User: How does this 73-residue minibinder sit on its target, a bacterial ferritin-like domain-containing protein?

Target: MAKRATKSTKHDVKQELIDGLNEDLNLELEAVLRYLYHSASATGLLGHELREELKADIVGEMNHAVFLADKITALGGELDIKPSMPKKVRTAREMMKIDIAAERQVIANYTARIAQAQECGDRGLAIRLEDMLADETDHAEALERLGR

Starting design: MSSASAYLKELIAELIEALKKFMKNDDDDDDDDEDVFEEIAEIMVKILFAAADNGFDDLDEVISEVLDDLLED

This is the structural model for those sequences.
Amino acid sequence: MAKRATKSTKHDVKQELIDGLNEDLNLELEAVLRYLYHSASATGLLGHELREELKADIVGEMNHAVFLADKITALGGELDIKPSMPKKVRTAREMMKIDIAAERQVIANYTARIAQAQECGDRGLAIRLEDMLADETDHAEALERLGR
Amino acid sequence: MSSASAYLKELIAELIEALKKFMKNDDDDDDDDEDVFEEIAEIMVKILFAAADNGFDDLDEVISEVLDDLLED
Repeated sequence: MAKRATKSTKHDVKQELIDGLNEDLNLELEAVLRYLYHSASATGLLGHELREELKADIVGEMNHAVFLADKITALGGELDIKPSMPKKVRTAREMMKIDIAAERQVIANYTARIAQAQECGDRGLAIRLEDMLADETDHAEALERLGR
Repeated sequence: MSSASAYLKELIAELIEALKKFMKNDDDDDDDDEDVFEEIAEIMVKILFAAADNGFDDLDEVISEVLDDLLED
């Protein structure tokens, strides 16, 4: 036995998943805050178009946040709610750049979380995270199209 | 609008007003923002629980109404 893989105990792997889900929850809540701010602040040439896109996305992000919170609790974890505040920007184009970059970060986080869920043997969570990942991908592409 | 939708509308309006306070400070001083962070986090928790209890059936309509009301000013 060349290397006893320190078997991440079932509890250790589960805690890593809980910690990751909390990270993802906070990114979703940060997106809600940022989209509300951008929706309330966007004016001028692109402001109306951006606002309409972001209002629909806020609903999706809140649905993701509720799922994550319920799942963390079902796993026996505690919620650690501390979203970052939005960056102060003035133009719709800067808002879209920030929003697109944040979507890419969420996509990367869910990609890693899917692997963690699979390692835990929680296929139902992995499937739901894949659906959520697809949602974020669609949103990022819609914002990219709006900015072109 | 249901009673749950009205409550969610009030929470979202409160959140937007708190965000405006945060964004309105005249420059830069990040040390003064801690009270606003705590207020925003508390409102977010309330919104999350209200949404979990009642669902999001009217959320896009509520957000539109709050934003329209705020933009009229």

Advisor: It rests three helices on a largely hydrophobic surface. The first covers target Leu33, Leu36 and Tyr37 and reaches the loop from Met85 to Lys88. The second meets target Leu29, Val32, Ala65 and Val66, while the third runs from Met62 to Arg51. All structures and binding effects here are computed, not measured.

User: Would the binder bind better or worse after I16V, F56Y and L71N?

Advisor: Worse, the prediction says. Binder residue 56 shifts from target Met62 to Asn63 and Val66 on becoming tyrosine. Binder Val16 still grazes target Leu36, and Asn71 keeps the contact with target Arg51. The displaced ring may be responsible, but no mutation is isolated. The start remains the working design.

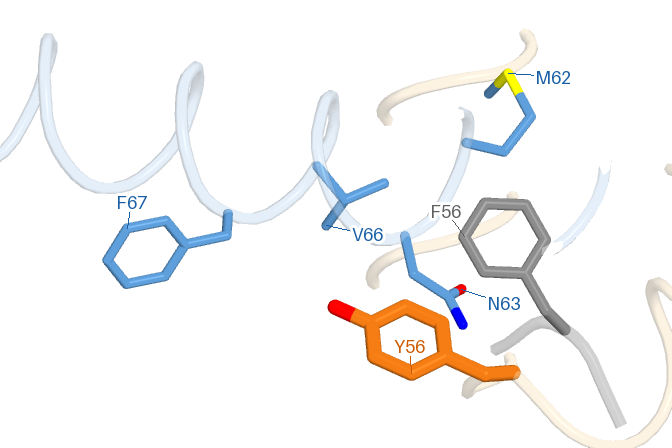
F56Y near target Met62, Asn63 and Val66, with the old side chain gray, the new one orange and target residues blue. Here and below, any dashes link polar atoms that lie close in one sampled model; the description keeps to bonds found in a majority of the models.

User: If we introduce F22Y, A51V and L71A, should we expect improvement?

Advisor: Yes, improvement is expected, and all three enter the working design. Binder Ala51 only brushes target Met62 and Val66, whereas valine packs against both, plausibly filling a hydrophobic gap. Binder Tyr22 keeps target Met85 and Lys88, including the backbone hydrogen bond, but loses Pro86 in this model. Binder Ala71 largely releases target Arg51.

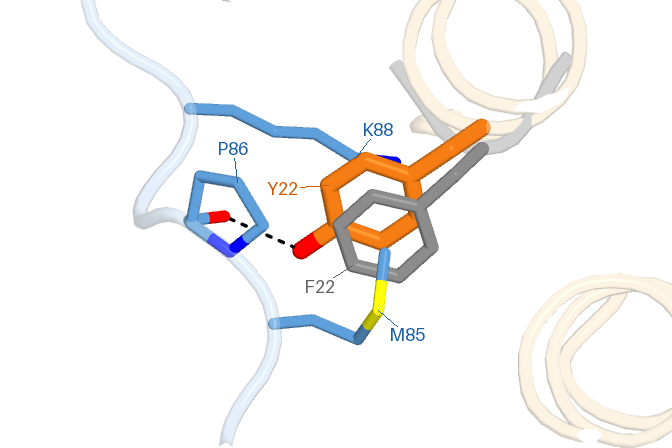
F22Y beside target Met85, Pro86 and Lys88.

User: What do I12L and M23A do to binding?

Advisor: They strengthen predicted binding, so both stay. Binder residue 12 now lightly touches target Leu36, and Ala23 holds target Tyr37 as methionine did. Binder Leu19 also gains Tyr37, perhaps because its smaller neighbor leaves room. Other contacts disappear, including binder Asn25's backbone hydrogen bond to target Lys88, so the explanation is incomplete.

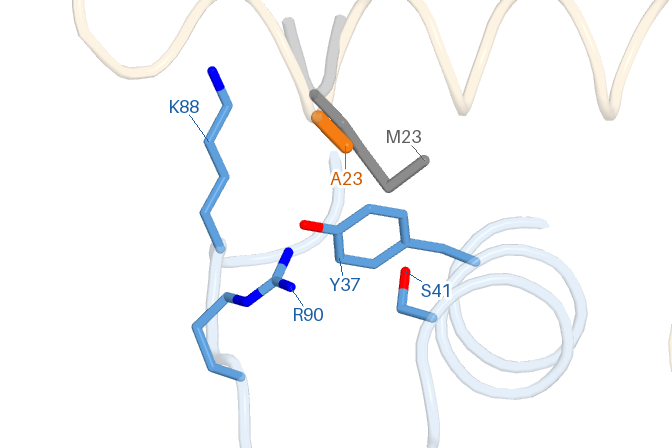
M23A with target Tyr37, Ser41 and Lys88.

User: How do F37L and D68Y affect recognition of the target?

Advisor: Predicted recognition suffers badly, and neither is kept. Binder Leu37 still meets target Met85, though with less surface to offer than phenylalanine. Replacing binder Asp68 removes a like-charge approach to target Glu52, but also a salt bridge to Lys55, and the tyrosine finds no steady partner. Either mutation could account for the drop.

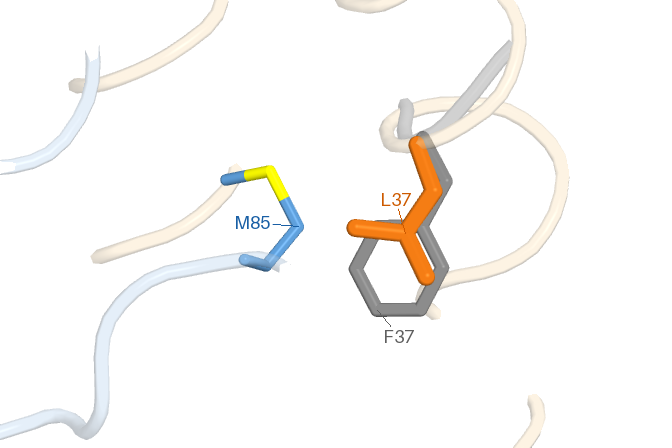
F37L against target Met85.

User: Is binding better or worse after D26E, I40L and L67E?

Advisor: Far worse in the model, so the working design stands. Binder residue 26 loses target Lys88, and residue 40 keeps target Met85 but loses Leu33. Binder Glu67 trades leucine's packing on target Lys55 for salt bridges to Arg51 and Lys55, while Asp68 loses its own bridge. Exposed charge pairs compete with water and may not repay the lost packing.

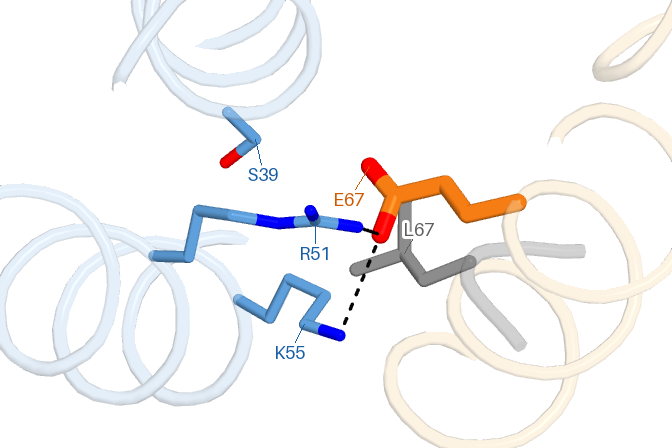
L67E near target Ser39, Arg51 and Lys55, with the old binder laid onto the new pose.

User: Should we expect a gain from Y22H, D26E and L59Q?

Advisor: No, expect a steep decline, and all are dropped. In the working design, binder Tyr22 packs on target Met85, Pro86 and Lys88 and hydrogen-bonds to the last two. Histidine retains only Met85. Binder Gln59 scarcely reaches target Val59, where leucine packed. Binder Glu26 gains a salt bridge to target Lys88, apparently too little to offset these losses.

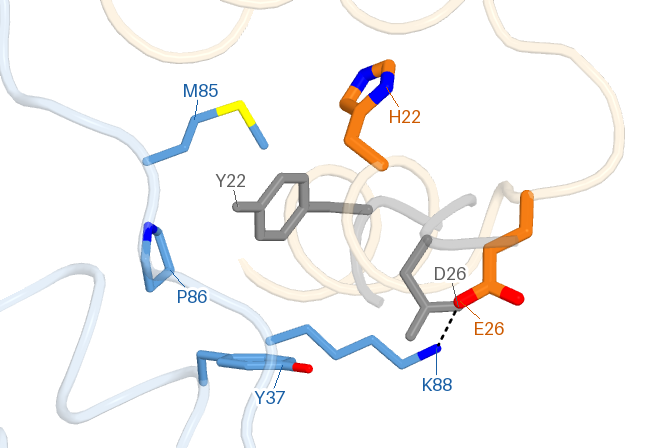
Y22H and D26E with target Met85, Pro86 and Lys88.

User: What does S3A do?

Advisor: Nothing notable, as predicted binding holds steady. Neither serine nor alanine at this end of the binder's first helix makes steady contact with the target. The working design keeps serine.

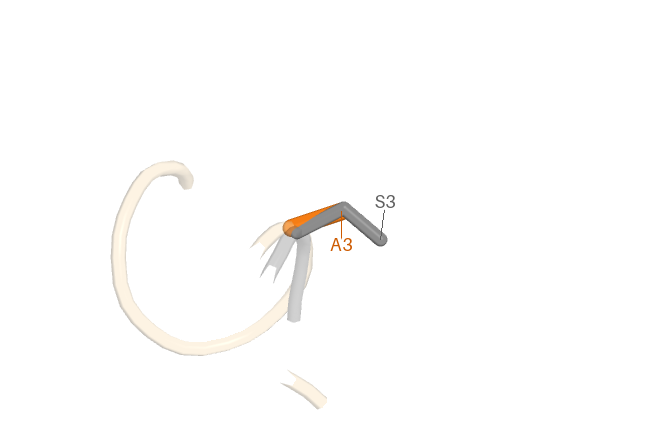
S3A, with no target residue close enough to be drawn.

User: Can you help me understand the effect of F56S and I63V on recognition?

Advisor: Recognition improves in the prediction, and both are carried forward. Binder Phe56 has no steady target contact by this stage, whereas serine hydrogen-bonds to target Asn63. Binder Val63 retains isoleucine's packing on target Lys55, Ile58 and Val59, and binder Leu67 regains target Ser39. Exchanging an idle ring for a small polar group is a plausible benefit, though the pair shares the result.

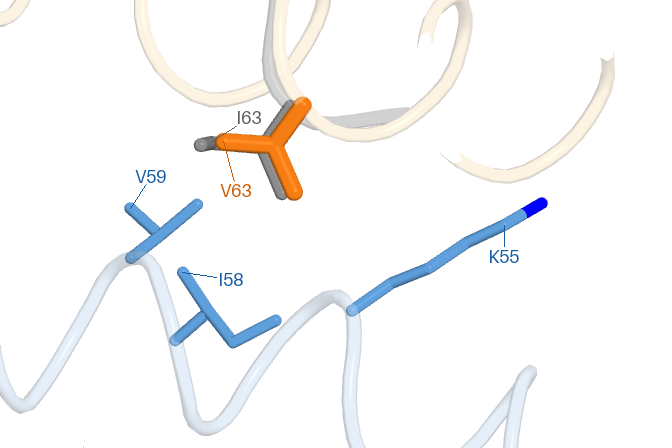
I63V against target Lys55, Ile58 and Val59.

User: Would it bind better or worse with L12T, L59R and L67Y?

Advisor: Much worse, according to the prediction, so none is adopted. The variant cannot be placed reliably on the target, leaving its contacts unknown. In the working design, binder Leu12 grazes target Leu36, Leu59 covers target Val59, and Leu67 sits among target Ser39, Arg51, Lys55 and Ile58. Added polarity, charge or bulk could each disturb that fit.

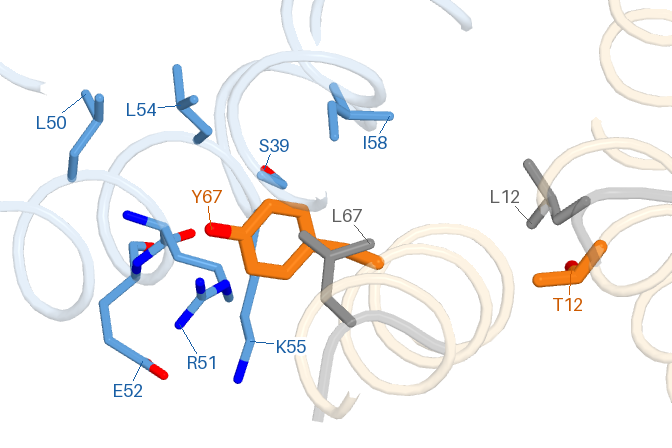
L67Y and L12T with the variant laid onto the earlier design's pose, showing target Ser39, Arg51, Lys55 and Ile58.

User: If we introduce V51R, should the binder improve?

Advisor: No, a large decline is expected, and valine stays. Arginine hydrogen-bonds to target Asn63 and still touches Val66, but gives up Met62. Binder Ser56 loses its own bond to Asn63, and binder Ala52 loses Val66. A long, charged side chain seems to disrupt a spot suited to a compact hydrophobic one.

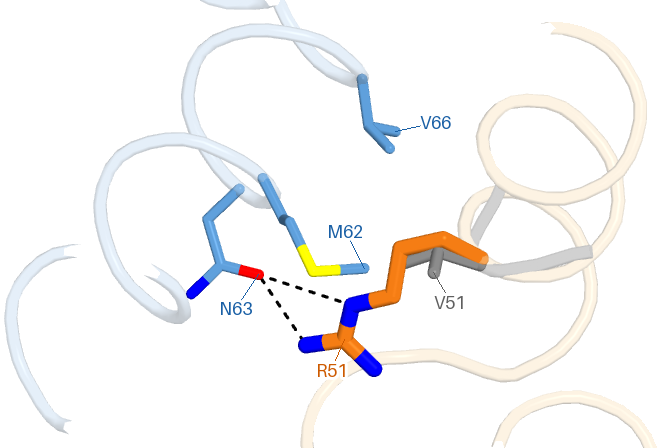
V51R among target Met62, Asn63 and Val66.

User: What does S56W do to binding?

Advisor: It weakens predicted binding, so serine remains. Tryptophan packs on target Asn63 and Val66 but forfeits the hydrogen bond, and binder Val51 loses target Met62. Tyrosine made the same contacts in the first step, which also fared worse, suggesting that a large ring here crowds its neighbors.

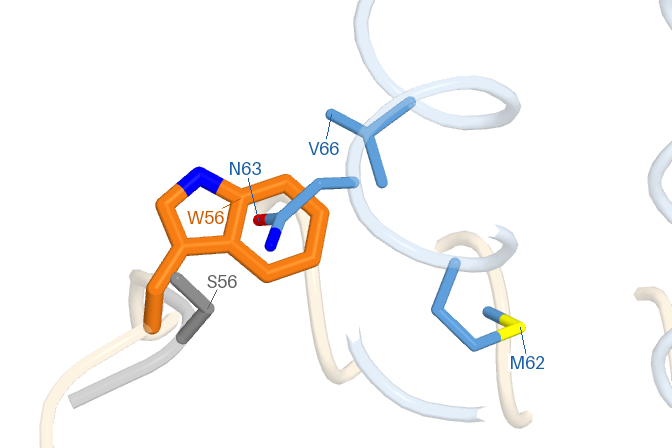
S56W beside target Met62, Asn63 and Val66.

User: How do D29E and V45K affect recognition?

Advisor: It looks essentially the same in the model, and neither is retained. Binder residue 29 has no steady target contact in either form. Binder Lys45 packs on target Ile81 as valine does, probably using its hydrocarbon stem while the charge stays in water.

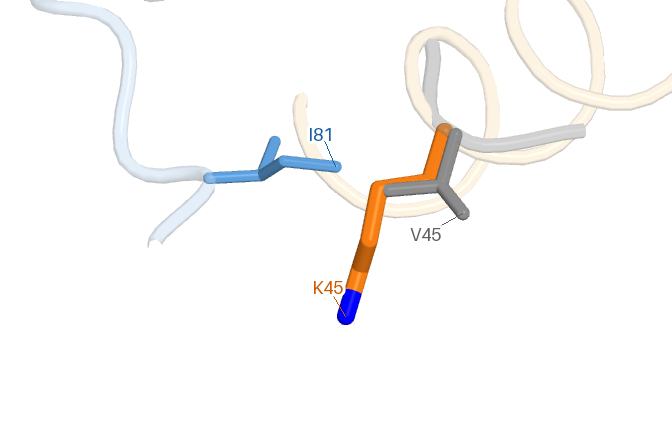
V45K against target Ile81.

User: Is the binder better or worse after L59D?

Advisor: Far worse, the model indicates, so leucine stays. Aspartate still touches target Val59, but puts a charge against a hydrophobic side chain. Farther away, binder Ile16 loses target Leu36 and binder Phe49 loses target Leu79. Together with the earlier glutamine and arginine variants, this single mutation suggests that binder position 59 needs to be nonpolar.

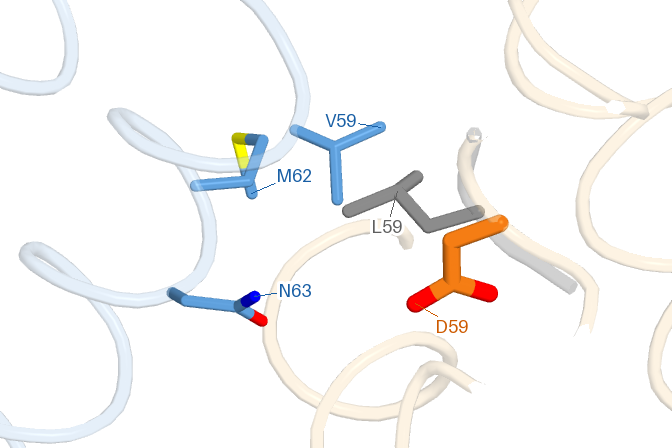
L59D near target Val59, Met62 and Asn63.

User: Should we expect L70I to help?

Advisor: No, expect no meaningful change. Binder Leu70 packs on target Ser39 and Ala40, while isoleucine keeps only Ala40. The Ser39 contact seems to matter little from this position. The working design is unchanged.

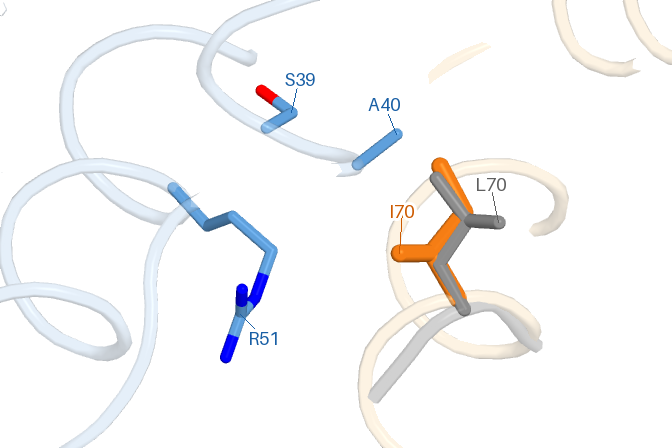
L70I beside target Ser39, Ala40 and Arg51.

User: What do L19T and D29P do to binding?

Advisor: They weaken it in the prediction and are set aside. Binder Thr19 keeps target Tyr37 and Pro86 but swaps Leu36 for Leu33. Nearby, binder Tyr22 loses its packing on Pro86 and its hydrogen bonds to Pro86 and Lys88. The smaller, more polar threonine may let the helix shift. Binder Pro29 makes no steady target contact, though it could reshape its loop.

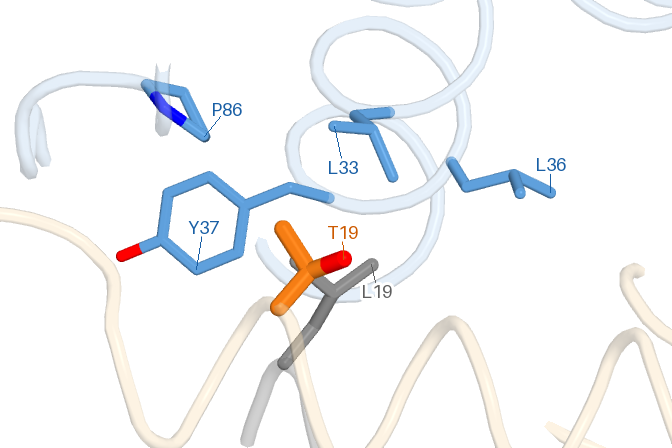
L19T among target Leu33, Leu36, Tyr37 and Pro86.

User: What is the effect of M44I on recognition?

Advisor: Predicted recognition improves, and isoleucine joins the working design. It keeps methionine's packing on target Leu29, Val32 and Leu33 while dropping Met62. The contacts alone do not explain the gain, but a stiffer, branched side chain may fit this hydrophobic patch with less flexibility to lose on binding.

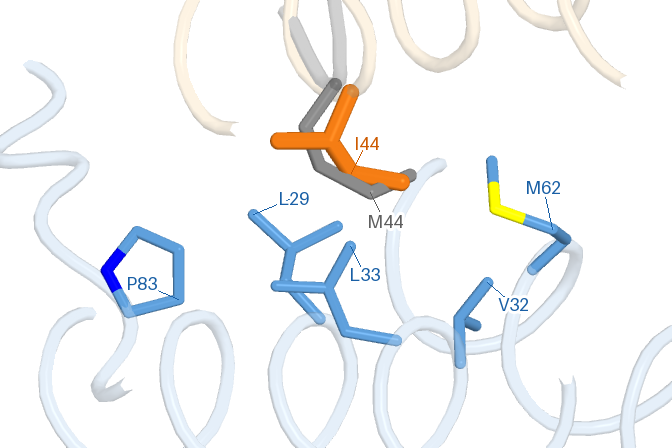
M44I with target Leu29, Val32, Leu33 and Met62.

User: Which design comes out best overall?

Advisor: The one carrying I12L, F22Y, M23A, M44I, A51V, F56S, I63V and L71A. It is predicted to bind far better than the start, with a confidently modelled interface.

Final design: MSSASAYLKELLAELIEALKKYAKNDDDDDDDDEDVFEEIAEIIVKILFAVADNGSDDLDEVVSEVLDDLAED

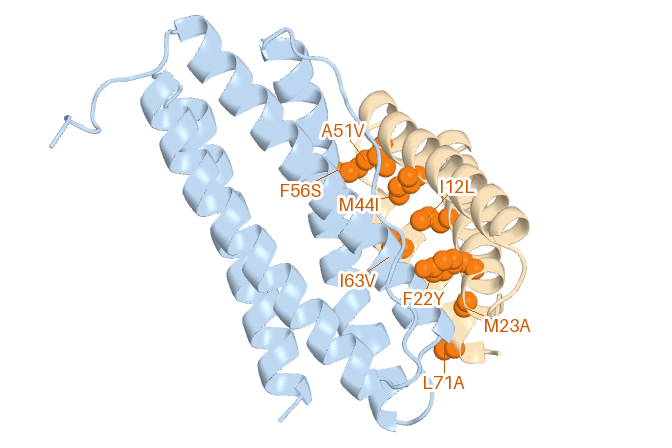
The whole final complex, with the target pale blue, the binder pale orange and side chains that differ from the start as orange spheres.

User: So what does this target want from a binder?

Advisor: The predictions favor closely fitting hydrophobic side chains at the center: binder Ile44 on target Leu29, Val32 and Leu33, Val51 on target Met62 and Val66, and Leu59 on target Val59 and Met62. Binder Leu15, Ile40 and Leu48 add to that surface.

At the edges, they favor small, polar Ser56 bonding to target Asn63. With less certainty, because these mutations came in groups, they also favor binder Leu19 and a small residue 23 at target Tyr37, Tyr22 and Phe37 along the target's Met85 loop, and Val63, Leu67 and Asp68 around target Lys55. Binder positions 3, 29, 45 and 70 tolerate the substitutions tried, apart from an unresolved proline at 29.

The predictions argue against charge at binder positions 51 and 59, large rings at 56, and giving up established packing for a new salt bridge.